A tryptophan, the largest of the amino acid side chains, sits one residue from the end of the target, a nuclear transport factor 2 family protein from an unclassified Pseudomonas. The binder is an antibody Fv. Its structures and binding outcomes are computational estimates, and none has been measured.

Target sequence: MSNENQTVKSREIALDYLSRVSSGDIDKALELLSSDAKVWFPDKGHMNREELRDILKYAKTCFVDRIALVPYGVTAEGERVAVEVKGDAALKSGAAYDNKYHFLFIVKDGLITDLREYLDTIPAQKAFWS

Starting binder: VH: QVQLQQSDAELVKPGASVKISCKASGYADLWAAIHWAKQKPEQGLEWIGYIRLKNGKLKYNEKFKGKATLTADKSSSTAYMQLNSLTSEDSAVYFCKRGILDHWGQGTTLTVSS VL: DIQMTQSPASLSVSVGETVTITCRASENIKGRLAWYQQKQGKSPQLLVYAGTYLEDGVPSRFSGSGSGTQYSLKINSLQSEDFGSYYCQHYYKNHITFGGGTRLEIK

Modelled complex:
């Protein structure tokens, strides 16, 4: 597969992951990760795929409906995809949650093997972890 | 369905102390606040306070300062509530819960009798 | 602290009846109110959040309404499994206060 074909595939998989999370289908989103995928958050450090599943399912219980995850910038080269994302949700707590994310994905053999989710941790702490 | 696991029912004498545990059942519980509530028969629910397993940050309802002590053991993923100087007024079911709205433990019945 | 006044304290009704339980807050809580059902010997179960939203899996015969200081839980066509206790809870300004509860008994 050419580097251009790899770049297109990697980009599609990364954007598909974000779309699945945004629609609230957490199990289907995690099907895009390899079973040994490495996940990282700035406040939580490293976690595995099953720990991410639990975090995302918990976060989903905090939403009135779902989180809108809207990409507004994509940079991709080969297996690496960086995505700037705006996130917005109404919370069951009655607050509005909004954040900006920078996701880094590494995609190998059609699966995400590394996922790094950079975000502002202050609004996330108030939204999900109080 | 993930549920917090609480320690067994206790029967104790007035003046004693008791320590009730609440074990996290999922990864997310480590990061959320673990809240505690008291329920006496026919008197409803009262919020006691919370503790965060990850960093030990806590807050008490003023009514329960001195009565309740919240601690956490990060290595065992367990929150604890100690109740001191027990009287019959402390006989109740005590719940832990994750967050403000949902994910309750099964409850721990405390009976203080002479 | 914000006080929550829940009424009635108890209610005897028959299957098929419609019931309404109310909570009044001592100040505007901006819709940050939840309703719980509790069966004897069990933990509370969330029914309604943010005053009006039904939690997933809760039967549609339950509904929440209200705003400001006045909130209600309505149960249409009461079923035998609906008997038990009901509590409101506010969660405004990082505070939690529960209502005194309503015991719903079979007539």
């Amino acid at each position: 597969m050419s580097n251009e074909n790899q770049t297109v595939k990697s980009r599609e998989i990364a954007l598909d992951y974000l779309s699945r999370v945004s629609s609230g289908d957490i199990d289907k989103a995690l099907e895009l990760l390899s079973s040994d995928a490495k996940v990282w958050f700035p406040d939580k450090g490293h976690m595995n795929r099953e720990e991410l599943r639990d975090i995302l399912k918990y976060a989903k219980t905090c939403f009135v409906d779902r989180i809108a995850l809207v990409p507004y910038g994509v940079t991709a080269e080969g297996e690496r995809v960086a995505v700037e994302v705006k996130g917005d949700a109404a919370l069951k707590s009655g607050a509005a949650y909004d954040n900006k994310y920078h996701f880094l994905f590494i995609v190998k053999d059609g699966l995400i093997t590394d996922l790094r989710e950079y975000l502002d941790t202050i609004p996330a702490q108030k939204a999900f972890w109080s | 369905q993930v549920q917090l696991q609480q320690s067994d029912a206790e029967l104790v004498k007035p003046g004693a102390s008791v320590k009730i545990s609440c074990k996290a059942s999922g990864y997310a519980d480590l990061w959320a606040a673990i809240h505690w509530a008291k329920q006496k028969p026919e008197q409803g629910l009262e919020w006691i306070g919370y503790i965060r397993l990850k960093n030990g940050k806590l807050k008490y309802n003023e009514k329960f300062k001195g009565k309740a002590t919240l601690t956490a053991d990060k290595s065992s993923s367990t929150a604890y509530m100690q109740l001191n100087s027990l009287t019959s007024e402390d006989s109740a079911v005590y719940f832990c819960k994750r967050g403000i709205l949902d994910h309750w433990g099964q409850g721990t019945t405390l009976t203080v009798s002479s | 602290d914000i006080q929550m006044t829940q009424s009635p304290a108890s209610l005897s009704v028959s299957v098929g009846e419609t019931v309404t339980i109310t909570c009044r807050a001592s100040e505007n809580i901006k819709g940050r109110l939840a309703w719980y059902q509790q069966k004897q010997g069990k933990s509370p179960q969330l029914l309604v959040y943010a005053g009006t939203y039904l939690e997933d899996g809760v039967p549609s015969r339950f509904s929440g309404s209200g705003s400001g200081t006045q909130y209600s839980l309505k149960i249409n066509s009461l079923q035998s499994e609906d008997f038990g206790s009901y509590y409101c809870q506010h969660y405004y300004k990082n505070h939690i206060t529960f209502g005194g509860g309503t015991r719903l008994e079979i007539k």

Numbering runs sequentially along each chain. Binder residues are always marked heavy or light, and unmarked residues belong to the target. At the outset, the heavy chain meets that tryptophan, Trp129, and a helix bearing Asp54, Ile55 and Tyr58, while the light chain meets loop residues Val64, Lys92 and Ser93. Each trial modifies the incumbent, the best design so far, and is judged against it.

## Trial 1: Heavy 28 and 52

For this binder, valine in place of heavy Ala28 with tyrosine in place of heavy Arg52 is predicted to be about binding-neutral. The valine keeps alanine's neighbours, but the backbone hydrogen bond to Asp54 disappears. The tyrosine preserves arginine's bond to the Trp129 backbone, packs against that residue and also bonds to Gln125. Gains and losses may cancel, and the starting design remains the incumbent.

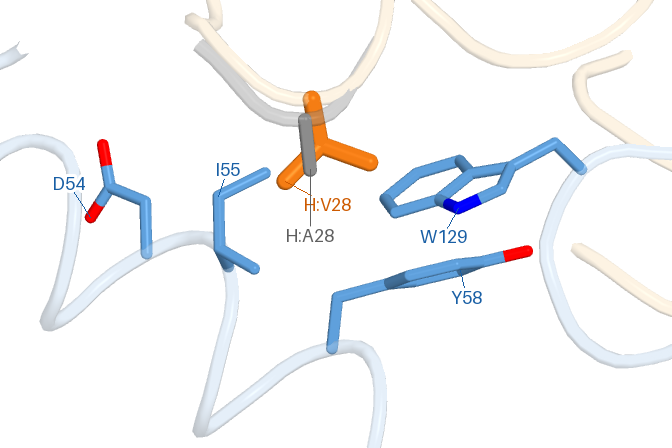
Valine in place of heavy Ala28 beside Asp54, Ile55, Tyr58 and Trp129, with the old side chain gray, the new one orange and target residues blue. Throughout, dashed lines are the polar contacts of just the one model drawn; the description keeps to bonds found in a majority of the models.

## Trial 2: Three positions in CDR-H1

When proline goes in place of heavy Ala28, leucine in place of heavy Trp31 and glycine in place of heavy Ala32, predicted affinity falls. Proline, which has no backbone NH to donate, loses alanine's contacts, and glycine only grazes Trp129. Leucine still reaches Asp43, Lys44 and Trp129, though with a smaller surface. Thinner packing plausibly explains the result, and the mutations are dropped.

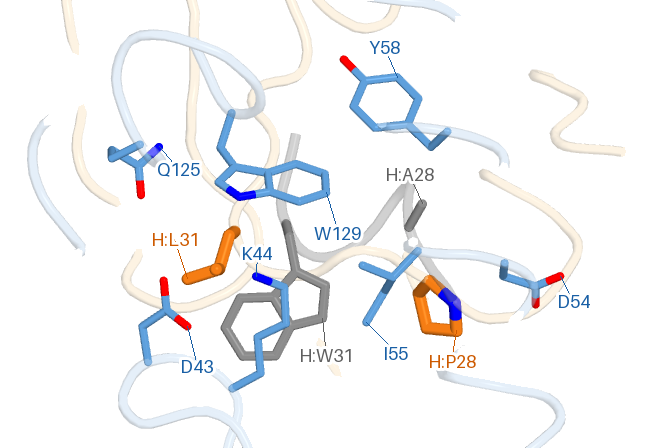
Leucine in place of heavy Trp31 and proline in place of heavy Ala28, near Lys44, Asp54, Tyr58 and Trp129.

## Trial 3: Heavy 53, 54 and 101

With isoleucine in place of heavy Leu53, tyrosine in place of heavy Lys54 and phenylalanine in place of heavy Leu101, modelled binding is enhanced. The phenylalanine ring extends leucine's contact with Lys92 to Ser93. Neither CDR-H2 position touches the target steadily, before or after, so the contacts cannot apportion the gain. All three mutations enter the new incumbent.

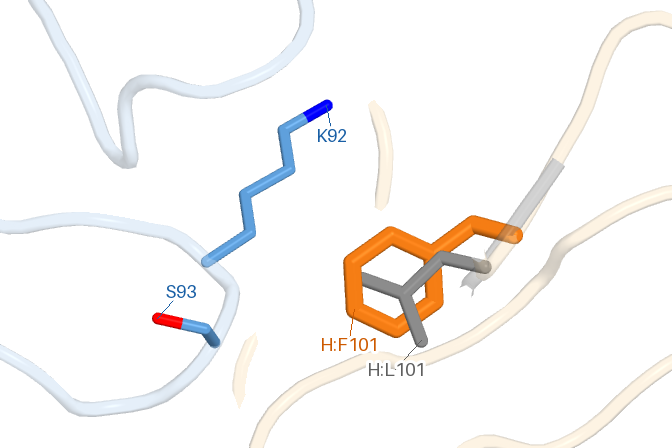
Phenylalanine in place of heavy Leu101, beside Lys92 and Ser93.

## Trial 4: Heavy 31, 99 and 100

Aspartate in place of heavy Trp31, asparagine in place of heavy Gly99 and lysine in place of heavy Ile100 are together predicted to hinder binding severely. No reliable bound arrangement emerges. In the incumbent, the tryptophan lies against Lys44 and Trp129, the glycine brushes Tyr58 and the isoleucine has no consistent partner. Trading a broad ring for a small charged group is a likely cost. The incumbent stays.

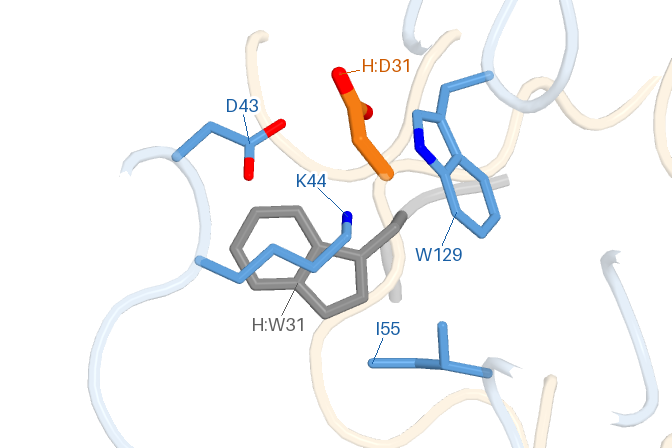
Aspartate in place of heavy Trp31, with Asp43, Lys44, Ile55 and Trp129.

## Trial 5: Heavy 31 and 99, light 91

Put aspartate in place of heavy Trp31, asparagine in place of heavy Gly99 and valine in place of light Tyr91, and expected affinity falls steeply. Again the complex cannot be modelled with confidence. Valine lacks the hydroxyl that lets tyrosine bond to the Lys92 backbone, but the two heavy mutations shared with the previous trial are the stronger suspects. None is kept.

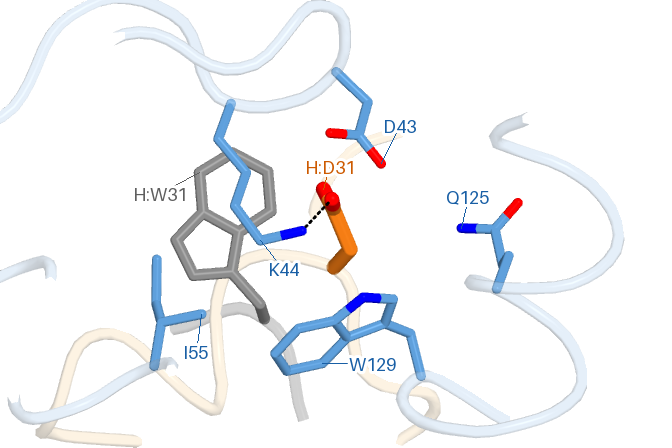
Aspartate in place of heavy Trp31, among Asp43, Lys44, Ile55, Gln125 and Trp129.

## Trial 6: Heavy 28 and 31, light 91

Following the introduction of proline in place of heavy Ala28, leucine in place of heavy Trp31 and valine in place of light Tyr91, predicted binding is reduced. This time proline retains alanine's packing on Asp54, Tyr58 and Trp129. Leucine holds Lys44 and Trp129 and adds Ile55, while valine gives up tyrosine's contacts with Lys92 and Ser93. The heavy pair has now weakened the prediction twice, although always alongside another change. The incumbent is unchanged.

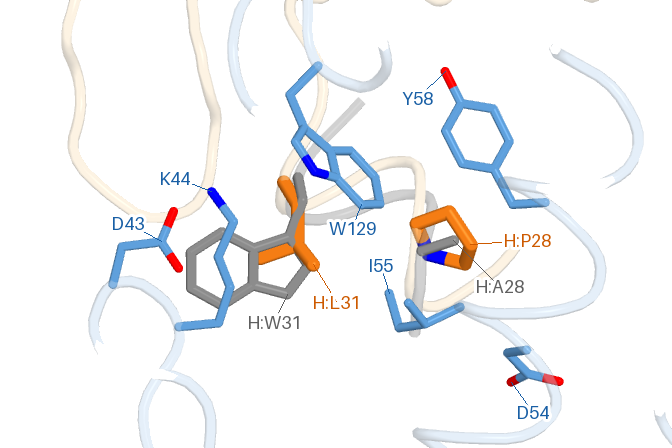
Proline in place of heavy Ala28 and leucine in place of heavy Trp31, with Lys44, Asp54, Ile55, Tyr58 and Trp129.

## Trial 7: Heavy 31 and 52, light 49

For this binder, threonine in place of heavy Trp31, valine in place of heavy Arg52 and asparagine in place of light Tyr49 greatly hinder computed binding. No dependable placement is found. Both replaced heavy residues engage Trp129, and the framework tyrosine packs on Val64 and Lys92 while bonding to the Val64 backbone. Shortening all three probably removes support from both parts of the site. The variant is discarded.

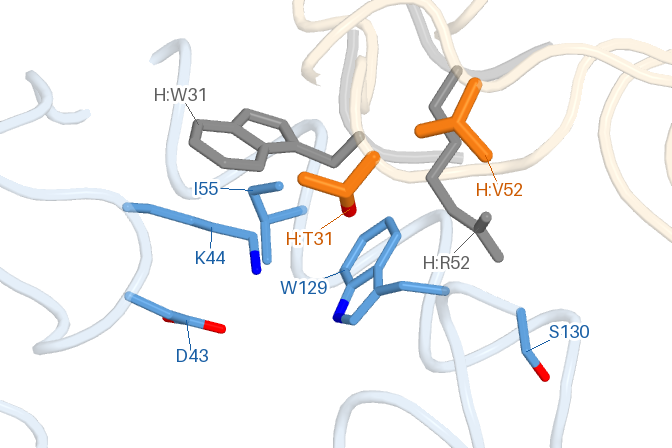
Threonine in place of heavy Trp31 and valine in place of heavy Arg52, laid onto the earlier design's pose near Lys44, Trp129 and Ser130.

## Trial 8: Heavy 31, 33 and 52

When lysine goes in place of heavy Trp31, asparagine in place of heavy Ala33 and threonine in place of heavy Arg52, predicted affinity drops sharply. Lysine still touches Lys44 and Trp129, but offers no ring and sets like charges together. Threonine loses arginine's bond to the Trp129 backbone. Asparagine bonds to the backbone of Ser130, which alanine merely skims, but this apparently cannot compensate. The incumbent stands.

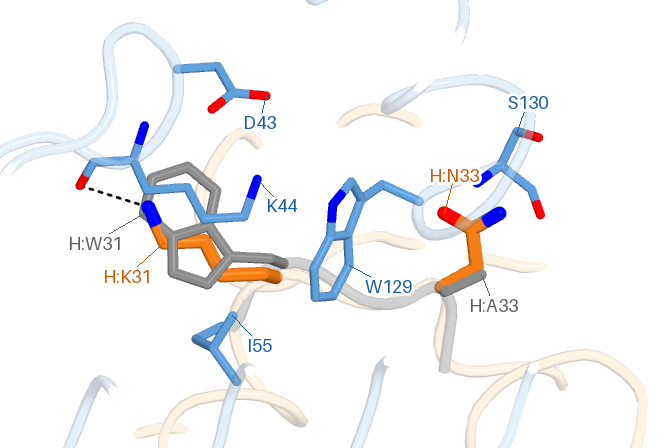
Lysine in place of heavy Trp31 and asparagine in place of heavy Ala33, near Lys44, Trp129 and Ser130.

## Trial 9: Position 31 of each chain

With aspartate in place of heavy Trp31 and lysine in place of light Gly31, modelled binding is greatly reduced. The variant finds no convincing fit. The glycine has no stable target contact to lose, so suspicion again falls on removing the ring from Lys44 and Trp129, though the lysine may contribute. Neither mutation is retained.

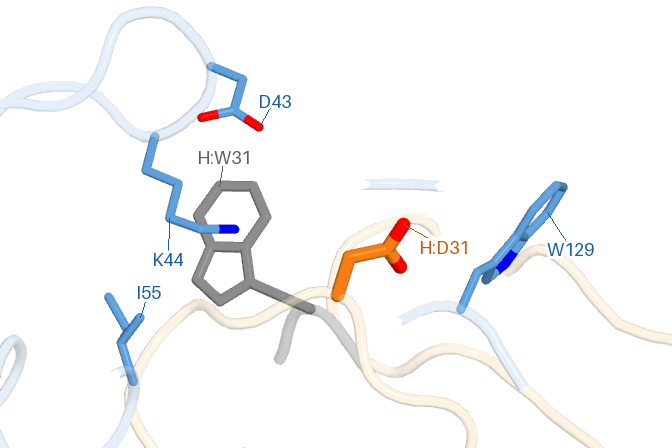
Aspartate in place of heavy Trp31, near Asp43, Lys44, Ile55 and Trp129.

## Trial 10: Heavy 32 and 98, light 53

Isoleucine in place of heavy Ala32, tyrosine in place of heavy Arg98 and glycine in place of light Tyr53 are expected to hinder binding severely. The bound structure becomes uncertain. In the incumbent, the alanine packs on Tyr58 and Trp129, the arginine on Tyr58 and the tyrosine on Val64. Bulkier groups may crowd Tyr58, while glycine has no side chain to cover Val64. The incumbent remains.

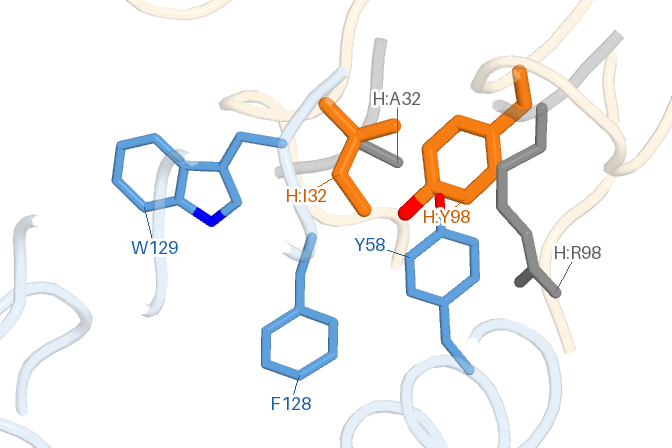
Isoleucine in place of heavy Ala32 and tyrosine in place of heavy Arg98, with Tyr58, Phe128 and Trp129.

## Trial 11: Heavy 100 and 101, light 91

Put lysine in place of heavy Ile100, leucine in place of heavy Phe101 and valine in place of light Tyr91, and predicted affinity rises. Lysine reaches the terminal Ser130, which isoleucine does not. Leucine keeps Lys92 but releases Ser93; valine keeps Ser93 but forfeits the bond to the Lys92 backbone. Light Arg32 gains contact with Ser93 and Gly94, suggesting that the smaller side chains let this region resettle.

All three are carried forward. The lysine and valine appeared earlier in poorer variants, a reminder that a combination's result need not describe each member.

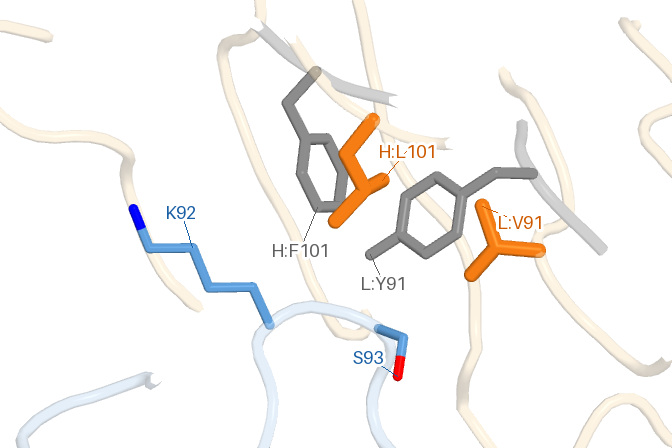
Leucine in place of heavy Phe101 and valine in place of light Tyr91, beside Lys92 and Ser93.

## Trial 12: Heavy 29 and light 32

Following the introduction of phenylalanine in place of heavy Asp29 and threonine in place of light Arg32, computed binding is enhanced. Threonine covers Ser93, Gly94 and Ala95 as arginine does, with less bulk and no charge. Heavy position 29 has no steady contact in either form, yet its loop's contacts shift: heavy Trp31 gains Asp54, Ile55 and Tyr58, while heavy Tyr27 loses Met47, Glu51 and its bond to Asp54. Either mutation could be responsible for the gain, and both join the incumbent.

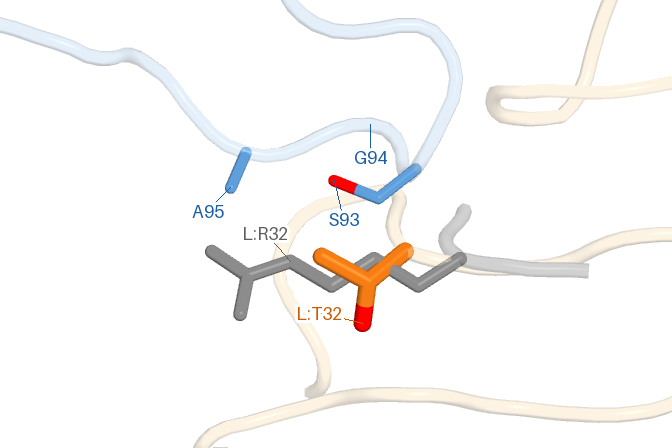
Threonine in place of light Arg32, beside Ser93, Gly94 and Ala95.

## Trial 13: Heavy 54 and light 32

For this binder, leucine in place of heavy Tyr54 with arginine in place of light Thr32 strongly hinders predicted binding. By now the incumbent's tyrosine hydrogen-bonds to Asp43 and Gln125 and packs on Lys44 and Trp129. Leucine, with neither hydroxyl nor ring, keeps only Lys44. Arginine has the same partners as threonine, so the lost tyrosine is the more visible explanation, though the reversal may also cost. Both are rejected.

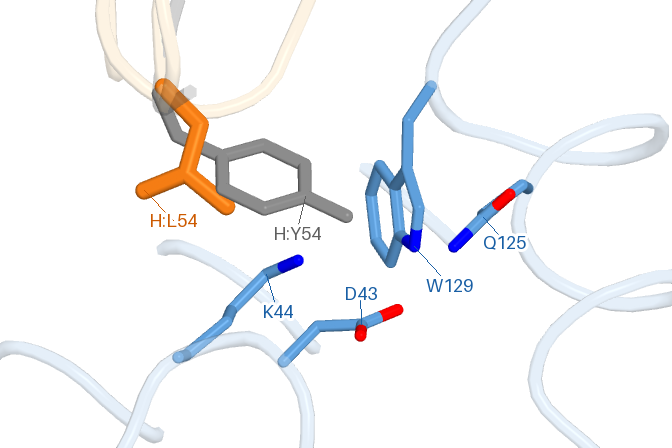
Leucine in place of heavy Tyr54, with Asp43, Lys44, Gln125 and Trp129.

## Trial 14: Heavy 50 and light 94

When arginine goes in place of heavy Tyr50 and phenylalanine in place of light Asn94, expected affinity falls. Arginine scarcely meets Ser130, against which tyrosine packs. Phenylalanine touches Lys126 but cannot reproduce asparagine's hydrogen bond to Ser130, and the incumbent's bond from heavy Lys100 to that serine also vanishes. The chain end appears to prefer its polar partners, and the incumbent is retained.

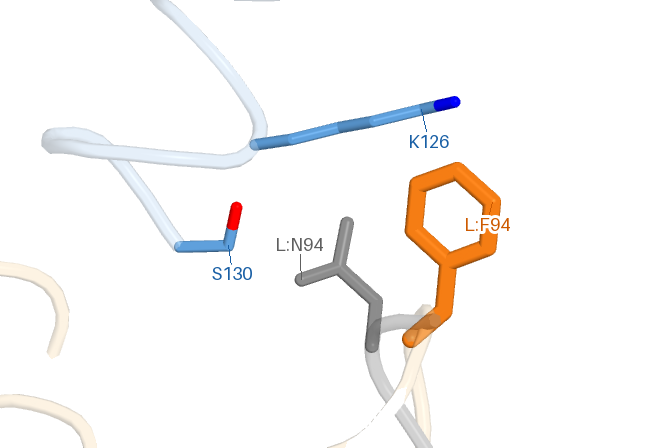
Phenylalanine in place of light Asn94, near Lys126 and Ser130.

## Trial 15: Heavy 31, light 31 and 32

With leucine in place of heavy Trp31, lysine in place of light Gly31 and arginine in place of light Thr32, predicted binding is greatly reduced. Leucine preserves the contacts with the helix and Trp129 but loses Lys44. The light positions keep their partners around Ser93, though their added positive charge near Lys92 may be unwelcome. Heavy Lys100 loses its bond to Ser130 as heavy Arg52 gains one. The incumbent is kept.

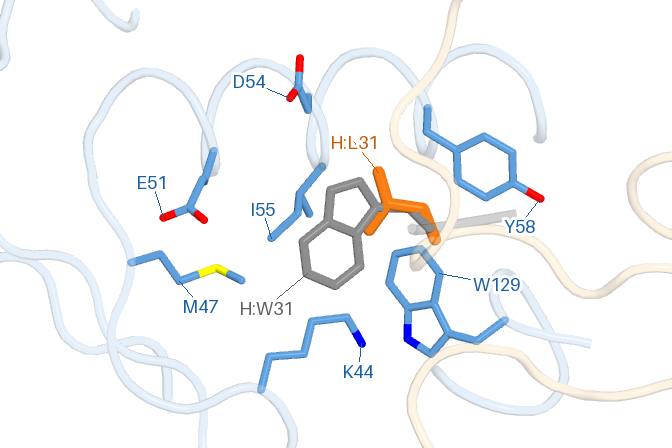
Leucine in place of heavy Trp31, with Lys44, Asp54, Ile55, Tyr58 and Trp129.

## What the target asks of a binder

The best design comes from trial 12. Its modelled interface is confident, and its predicted binding is far better than the start's. It carries heavy Phe29, Ile53, Tyr54 and Lys100, with light Thr32 and Val91.

Final binder: VH: QVQLQQSDAELVKPGASVKISCKASGYAFLWAAIHWAKQKPEQGLEWIGYIRIYNGKLKYNEKFKGKATLTADKSSSTAYMQLNSLTSEDSAVYFCKRGKLDHWGQGTTLTVSS VL: DIQMTQSPASLSVSVGETVTITCRASENIKGTLAWYQQKQGKSPQLLVYAGTYLEDGVPSRFSGSGSGTQYSLKINSLQSEDFGSYYCQHVYKNHITFGGGTRLEIK

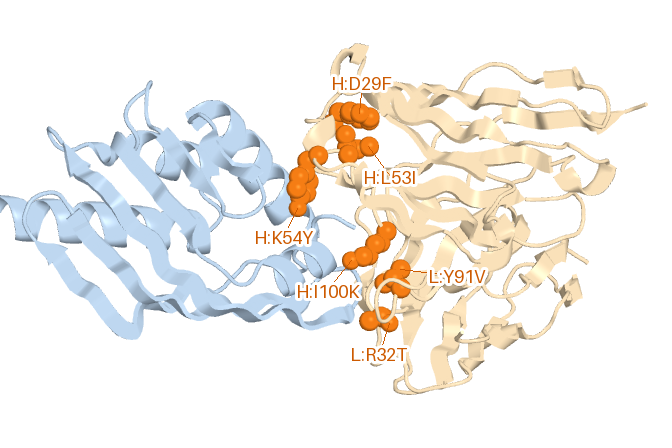
The whole final complex, with the target pale blue, the binder pale orange and side chains that differ from the start as orange spheres.

The predictions favor surrounding Trp129 with large side chains. Heavy Trp31 spans from Lys44 to the Tyr58 helix, heavy Tyr54 combines ring packing with bonds to Asp43 and Gln125, and heavy Arg52 bonds to the Trp129 backbone, a role tyrosine also seems able to fill. At Ser130 they favor hydrogen-bonding partners, heavy Lys100 and light Asn94, with packing from heavy Tyr50. Around Lys92 and Ser93, modest uncharged side chains suit heavy 101, light 32 and light 91, while light Tyr49 and Tyr53 cover Lys92 and Val64.

Since no mutation is tested alone, the cautions are inferences. The most consistent is to avoid replacing heavy Trp31 with anything smaller or charged. The predictions also discourage short side chains at heavy 52 and 54, proline at heavy 28, added bulk at heavy 32 and positive charge at light 31 and 32.